# Mutating a minibinder against a HicA family toxin

The target was an addiction module toxin of the HicA family, from Actinomycetes.

Target sequence: MVSDQPTRRVQKQLRDAGFSAERTSGSHTVWVNGSISITVPDGHRTISPGVYRNILKAIKEATE

Starting minibinder: MSEAEKALVEAAKKYPKYNRYIYEMIKEAGKRGMFEAYNYLKTSLRKAGDKNPDAIADAILDELLEYQNEIIELVRSGRFRRIIRRILQ

A model of the two together, with the target as the first chain:
Amino acid sequence: MVSDQPTRRVQKQLRDAGFSAERTSGSHTVWVNGSISITVPDGHRTISPGVYRNILKAIKEATE
Amino acid sequence: MSEAEKALVEAAKKYPKYNRYIYEMIKEAGKRGMFEAYNYLKTSLRKAGDKNPDAIADAILDELLEYQNEIIELVRSGRFRRIIRRILQ
Repeated sequence: MVSDQPTRRVQKQLRDAGFSAERTSGSHTVWVNGSISITVPDGHRTISPGVYRNILKAIKEATE
Repeated sequence: MSEAEKALVEAAKKYPKYNRYIYEMIKEAGKRGMFEAYNYLKTSLRKAGDKNPDAIADAILDELLEYQNEIIELVRSGRFRRIIRRILQ
């Protein structure tokens, strides 16, 4: 059971996992760690559960 | 149908006058990734003179973000062809 996550918290999780905010367009940013990239809706105040689970997958792939 | 395929079809149904733009955006995602596909969608809608191109592109992308990597894989593997008619209806 995953609720909406504050965007700032998700950004911190990405940074802690070695991702960098590479480019921003509108309300979306591509975050990159090596060969792994993921587009994140940084312009929203919160990240929906489905999008958050997808971001966690990218973090897991980058740190395994 | 996979969840990613369902999400694509549902996005096209939700934004029916943009179904061709969604199709073209998804092809671009296979070539350059989802972030560049999003920029491509915005540019295409701006060139077409859409009244709210950035807001529409944001809404469409937000419908697909949960499955962005699966969508890319569908295109690169050739499985995207199976749902083209459903998107363009």

All structures and outcomes here were computed from predictions of the binding interface, not measured.

## Step 1

Binder Met25 to Phe, Leu65 to Gln and Ile72 to Leu, made together, ranked far worse than the starting design. The variant could not be placed reliably on the target. Only Leu65, in helix 4, had made steady contact, resting against target Thr39 and Pro41. A polar amide may suit that patch poorly, though the other mutations could have disturbed the binder's fold.

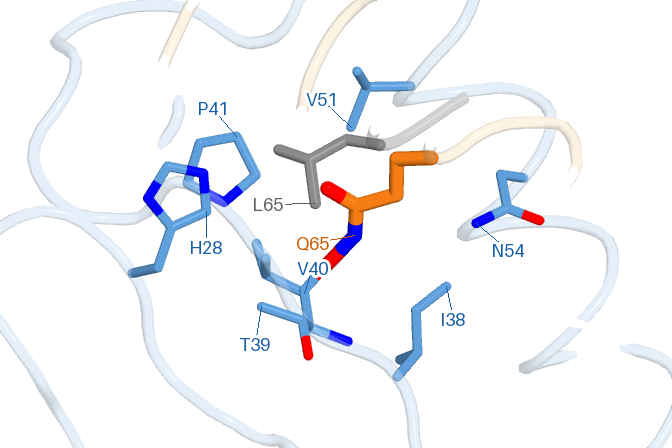
Binder Leu65 to Gln, with the old side chain in gray, the new one in orange, and target residues including Thr39 and Pro41 in blue. Only one of the repeated predictions is pictured each time, with dashes for its possible hydrogen bonds; the discussion ignores those that don't recur across predictions.

## Step 2

With Tyr38 to Leu, in binder helix 3, the modelled interface improved greatly, and this variant became the incumbent. The tyrosine had lain against target Ser25 and His28, hydrogen bonding to His28 and the Ser25 backbone. Leucine kept only the packing against His28, but that histidine gained a hydrogen bond from binder Asp58 and contact with binder Leu65. The smaller side chain may have let helix 4 settle around it.

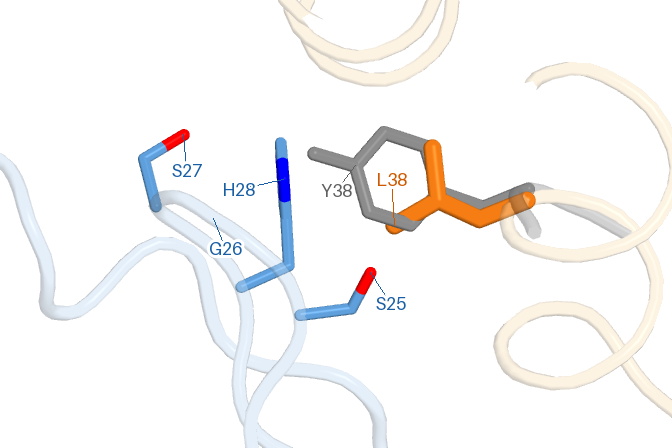
Binder Tyr38 to Leu, beside target Ser25 through His28.

## Step 3

Glu66 to Pro, in the loop after binder helix 4, was predicted to bind worse and was dropped. Glutamate had touched target Gly50, and proline reached Val51 as well. The contacts did not explain the decline, although proline does remove a charge and restrict the backbone.

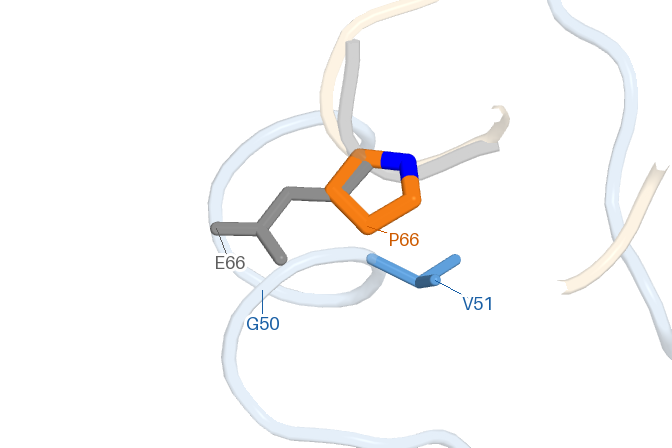
Binder Glu66 to Pro, with target Gly50 and Val51.

## Step 4

The modelled interaction became much weaker with Asp58 to Thr in binder helix 4. Aspartate had packed against and hydrogen bonded to target His28, whereas threonine only grazed Ser27 and His28. Binder Asp62 also lost its bond to target His44, and binder Leu65 its contact with His28. The carboxylate therefore seemed to help position this whole stretch of helix.

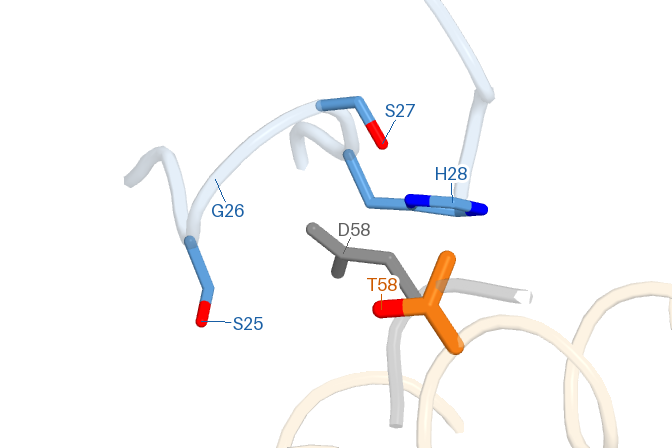
Binder Asp58 to Thr, near target Ser27 and His28.

## Step 5

Glu66 to Asp, which shortened the binder's loop side chain but kept its charge, ranked worse. Contact with target Gly50 persisted, a hydrogen bond to target Ser48 appeared, and the binder backbone at positions 65 and 66 bonded to target Asn54. These gains left the result unexplained, though new polar contacts do not always repay the cost of displacing water.

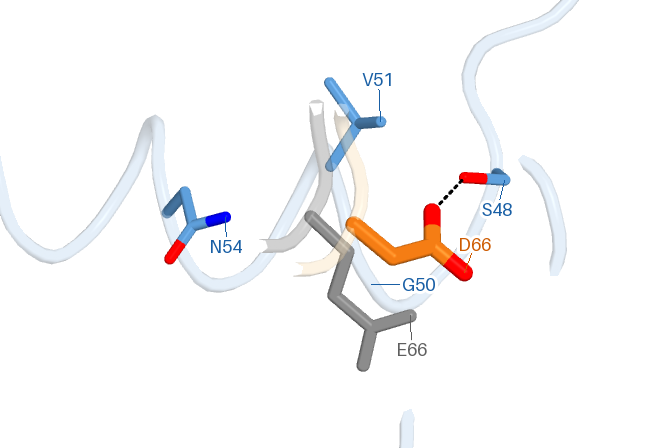
Binder Glu66 to Asp, with target Ser48, Gly50, Val51 and Asn54.

## Step 6

Glu36 to Gly, in binder helix 3, left the ranking essentially unchanged and was not kept. Glu36 had formed a salt bridge with target Arg23 in the starting design, but it had no lasting contact in the incumbent. Glycine made none either, so there was apparently little to lose.

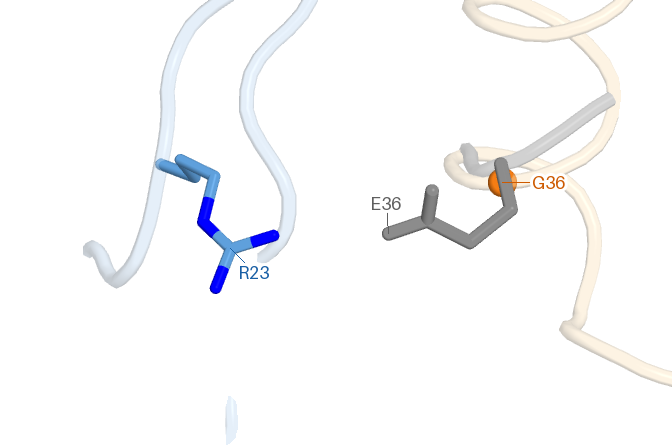
Binder Glu36 to Gly, with target Arg23.

## Step 7

The binder mutations Glu36 to Tyr, Leu38 to Gln and Leu65 to Val together ranked about level with the incumbent, which stayed. Tyr36 brushed target Glu22, Arg23 and Val30, Gln38 only skimmed target Ser25 and His28, and Val65 preserved the packing against target His28, Thr39 and Pro41.

Binder Asp58 traded its packing against target His28 for contact with Gly26 and hydrogen bonds to Ser27. Binder Asn39 lost its bond to target Ser25, and binder Gln68 its contact with target Ile38. Gains and losses may have cancelled.

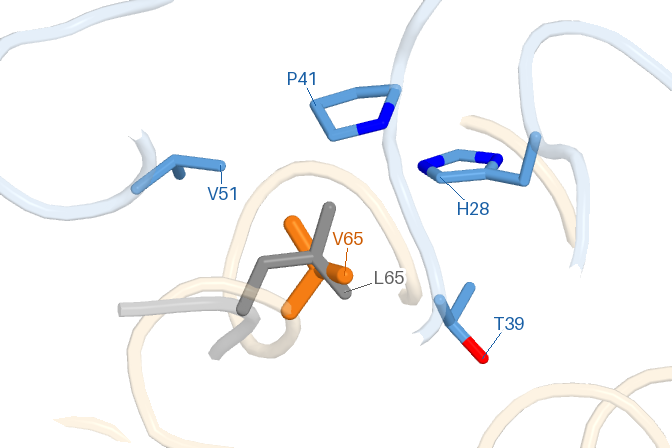
Binder Leu65 to Val, among target His28, Thr39, Pro41 and Val51.

## Step 8

Binder Leu38 to Glu was expected to reduce affinity sharply. Leucine had rested against target His28, but the binder now adopted a different pose, in which glutamate formed a salt bridge with target Arg8. Since the similarly sized glutamine had been tolerated in step 7, albeit alongside other mutations, the negative charge was the likely problem.

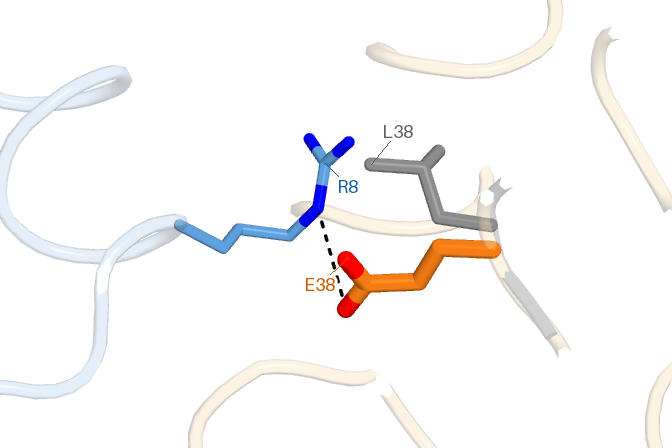
Binder Leu38 to Glu, with target Arg8 and the old binder overlaid on the variant's pose.

## Step 9

Asn39 to Leu, in binder helix 3, was predicted to bind better and joined Leu38 in the incumbent. Asparagine had hydrogen bonded to target Ser25, while leucine made only glancing contact with Arg23 and Ser25. The contacts offered no clear reason for the gain, but leucine's greater preference for helices may have steadied this segment.

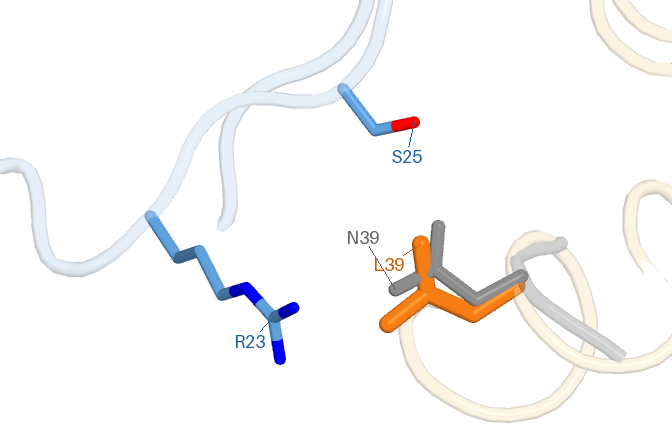
Binder Asn39 to Leu, near target Arg23 and Ser25.

## Step 10

Combining binder Leu61 to Asn, Glu66 to His and Gln68 to Thr made the modelled interface deteriorate severely. No dependable pose emerged. In the incumbent, Leu61 had touched target His28 and Glu66 target Gly50, while Gln68 had lain against target Ile38 and Thr39 and bonded to the Thr39 backbone. With all of these altered at once, no single mutation could be blamed.

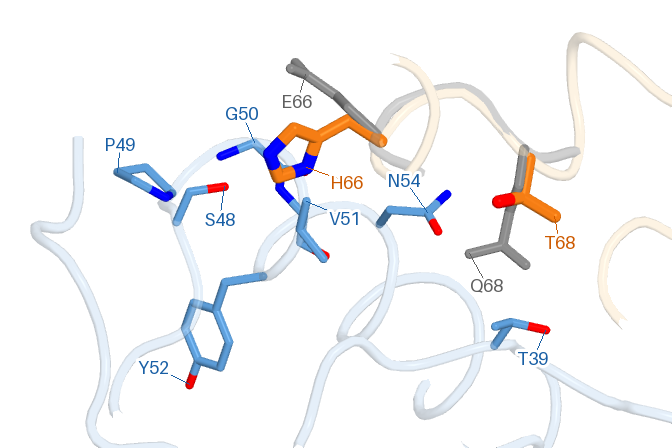
Binder Glu66 to His and Gln68 to Thr, overlaid on the earlier pose, near target Thr39, Gly50 and Asn54.

## Step 11

Asn69 to Leu, in binder helix 5, made no appreciable difference to predicted binding and was not adopted. Asparagine had scarcely reached target Asn54. Leucine packed against target Ile38, Asn54 and Lys57, and Asn54 gained hydrogen bonds from binder Glu70 and the binder backbone at positions 66 and 69. Why the added contacts brought no benefit was unclear.

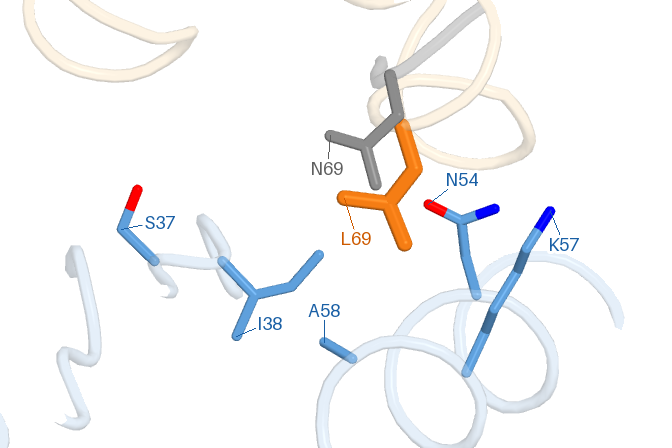
Binder Asn69 to Leu, with target residues including Ile38, Asn54 and Lys57.

## Step 12

Phe35 to Leu, in binder helix 3, ranked far worse. The aromatic ring had spread across the target's strands, covering Arg23, Thr24, Ser25, Thr29 and Val30. Leucine kept Arg23 and Val30 and picked up His28, but lost the rest. This surface appeared to need a broad, flat side chain as well as a hydrophobic one.

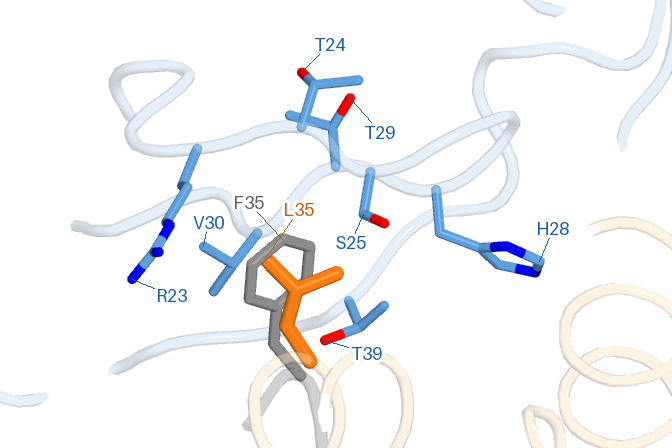
Binder Phe35 to Leu, with target residues including Arg23, Ser25, His28 and Val30.

## Step 13

After binder Asn69 to Gly, the modelled interaction was about as strong as before, and the incumbent stood. Both residues made only marginal contact with target Asn54, which suggested that the asparagine side chain contributed little.

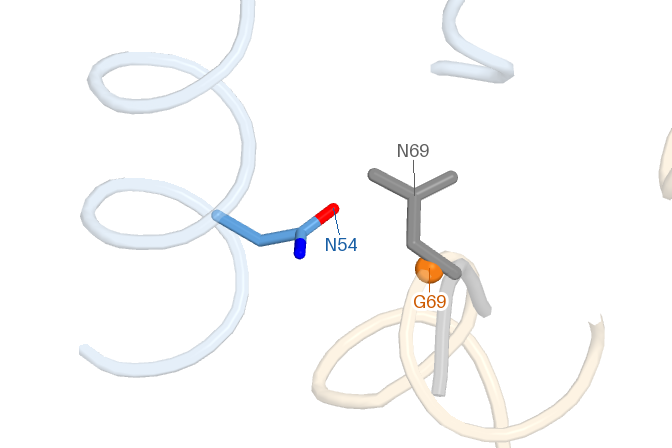
Binder Asn69 to Gly, beside target Asn54.

## Step 14

Binder Glu66 to Pro, Asn69 to Leu and Ile83 to Val together strengthened the modelled interaction, and all three were carried forward. Pro66 extended the loop's contact from target Gly50 to Val51, and its backbone bonded to target Arg53 and Asn54. Leu69 nestled among target Ile38, Asn54, Lys57 and Ala58. Asn54 also gained hydrogen bonds from binder Glu70 and the backbones of binder Gln68 and Leu69. Position 83, in helix 6, had no steady target contact before or after.

Proline alone had ranked worse on an earlier incumbent, and Leu69 alone had been neutral. A stiffer loop may have helped seat the leucine, but Val83 was never tested separately, so the credit belonged to the combination.

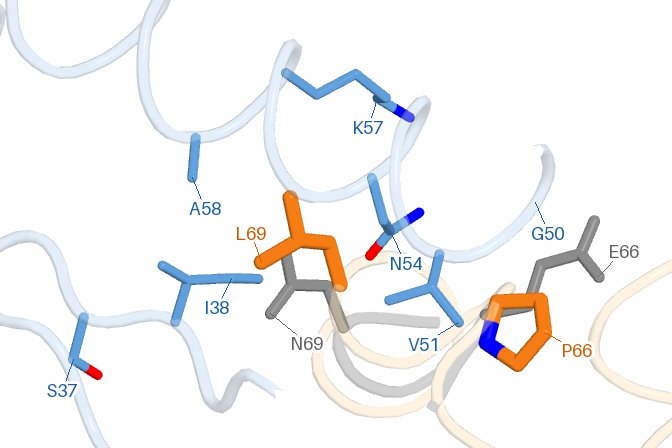
Binder Glu66 to Pro and Asn69 to Leu, near target Ile38, Gly50, Val51, Asn54 and Ala58.

## Step 15

The modelled interface deteriorated greatly with Met34 to Tyr in binder helix 3. Methionine had only brushed target Thr39, and tyrosine packed against it. However, binder Leu61 lost contact with target His28, binder Pro66 its bond to target Arg53, and binder Leu69 its contact with target Ala58. The bulky ring may have wedged the surfaces apart.

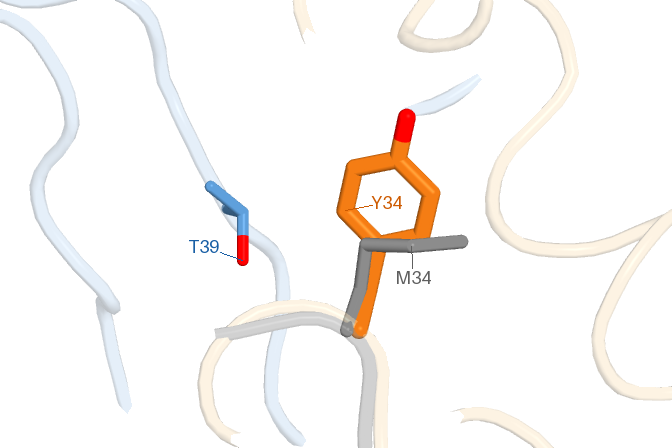
Binder Met34 to Tyr, with target Thr39.

## Step 16

Binder Leu65 to Arg was predicted to bind far worse, and the complex had no trustworthy arrangement. Leucine had occupied a largely nonpolar patch formed by target Thr39, Pro41 and Val51. A long, charged side chain probably could not fit there, consistent with the poor ranking of the Gln65 variant and the tolerance of the Val65 variant.

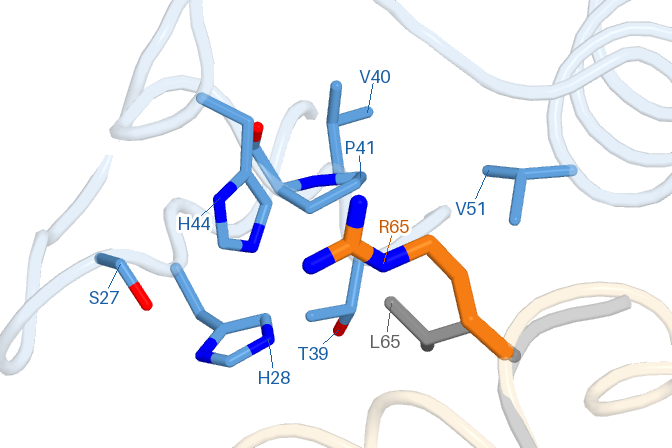
Binder Leu65 to Arg, overlaid on the earlier pose, near target Thr39, Pro41 and Val51.

## Step 17

Tyr67 to Gln, in the loop before binder helix 5, ranked about the same and was not retained. Each residue only grazed target Arg53 and Asn54, so the ring seemed dispensable at the interface.

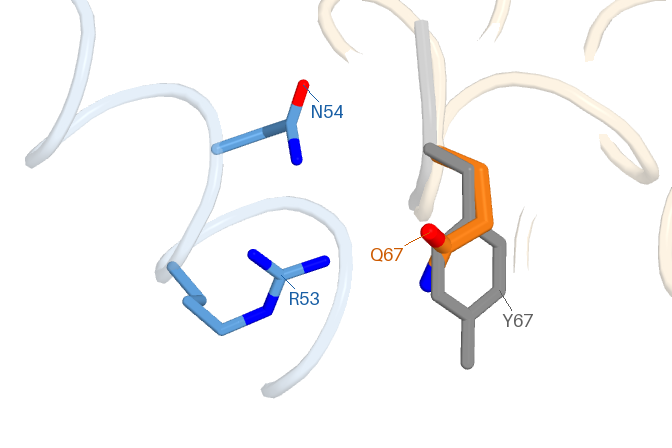
Binder Tyr67 to Gln, with target Arg53 and Asn54.

## Step 18

With binder Leu39 to Asn, Lys42 to Ser and Gln68 to Tyr, the modelled interaction grew far weaker, and the binder's placement became uncertain. The mutations reversed step 9, removed a lysine that hydrogen bonded to target Ser25, and put a large ring where glutamine had fitted against target Ile38 and Thr39. Any of them could have contributed.

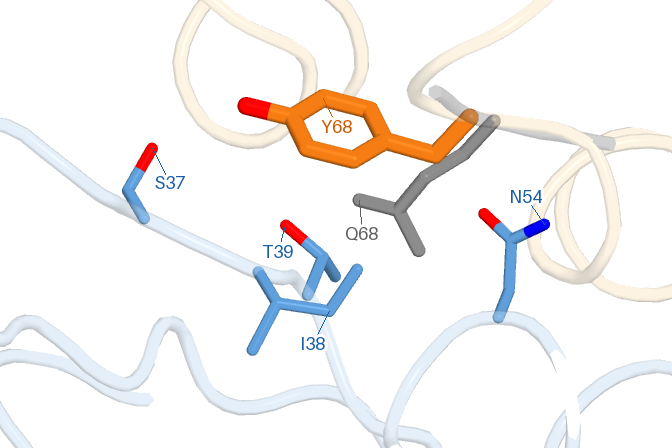
Binder Gln68 to Tyr, overlaid on the earlier pose, with target Ser37, Ile38, Thr39 and Asn54.

## The final design

The best design was the incumbent from step 14, carrying Tyr38 to Leu, Asn39 to Leu, Glu66 to Pro, Asn69 to Leu and Ile83 to Val. It ranked far better than the start, and its interface was predicted with confidence.

Final sequence: MSEAEKALVEAAKKYPKYNRYIYEMIKEAGKRGMFEALLYLKTSLRKAGDKNPDAIADAILDELLPYQLEIIELVRSGRFRRVIRRILQ

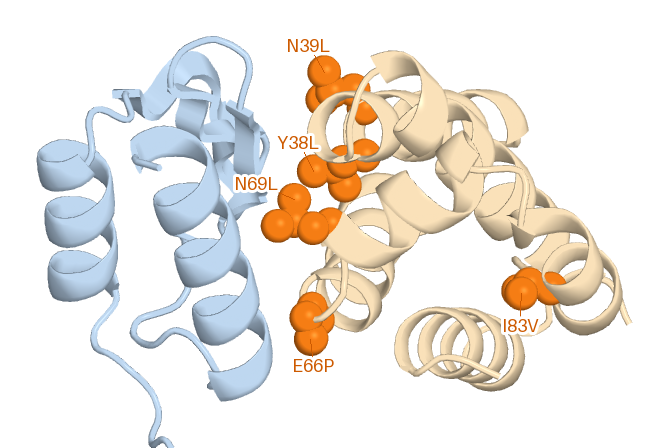
The final complex, with the target in pale blue, the binder in pale orange, and side chains that differ from the start as orange spheres.

## What the predictions favored

Against the target's strands, the predictions favored a broad aromatic residue at binder position 35. Around target His28, they favored leucine over tyrosine at binder position 38 and a hydrogen-bonding aspartate at 58. Binder position 65 suited an aliphatic side chain facing target Thr39 and Pro41, and position 39 did better with leucine despite losing a hydrogen bond.

Along the target helix bearing Asn54, binder Pro66 and Leu69 were favored only in combination, with Val83 also present. Binder Lys42, Leu61, Asp62, Gln68 and Glu70, the last forming a salt bridge with target Lys57, completed the interface, though none was mutated alone. Positions 36 and 67 tolerated the substitutions tried.

The predictions argued against a negative charge at binder position 38, arginine at 65, a bulky ring at 34, and the loss of the Phe35 ring or the Asp58 carboxylate. Extra hydrogen bonds alone were a poor guide to a better ranking.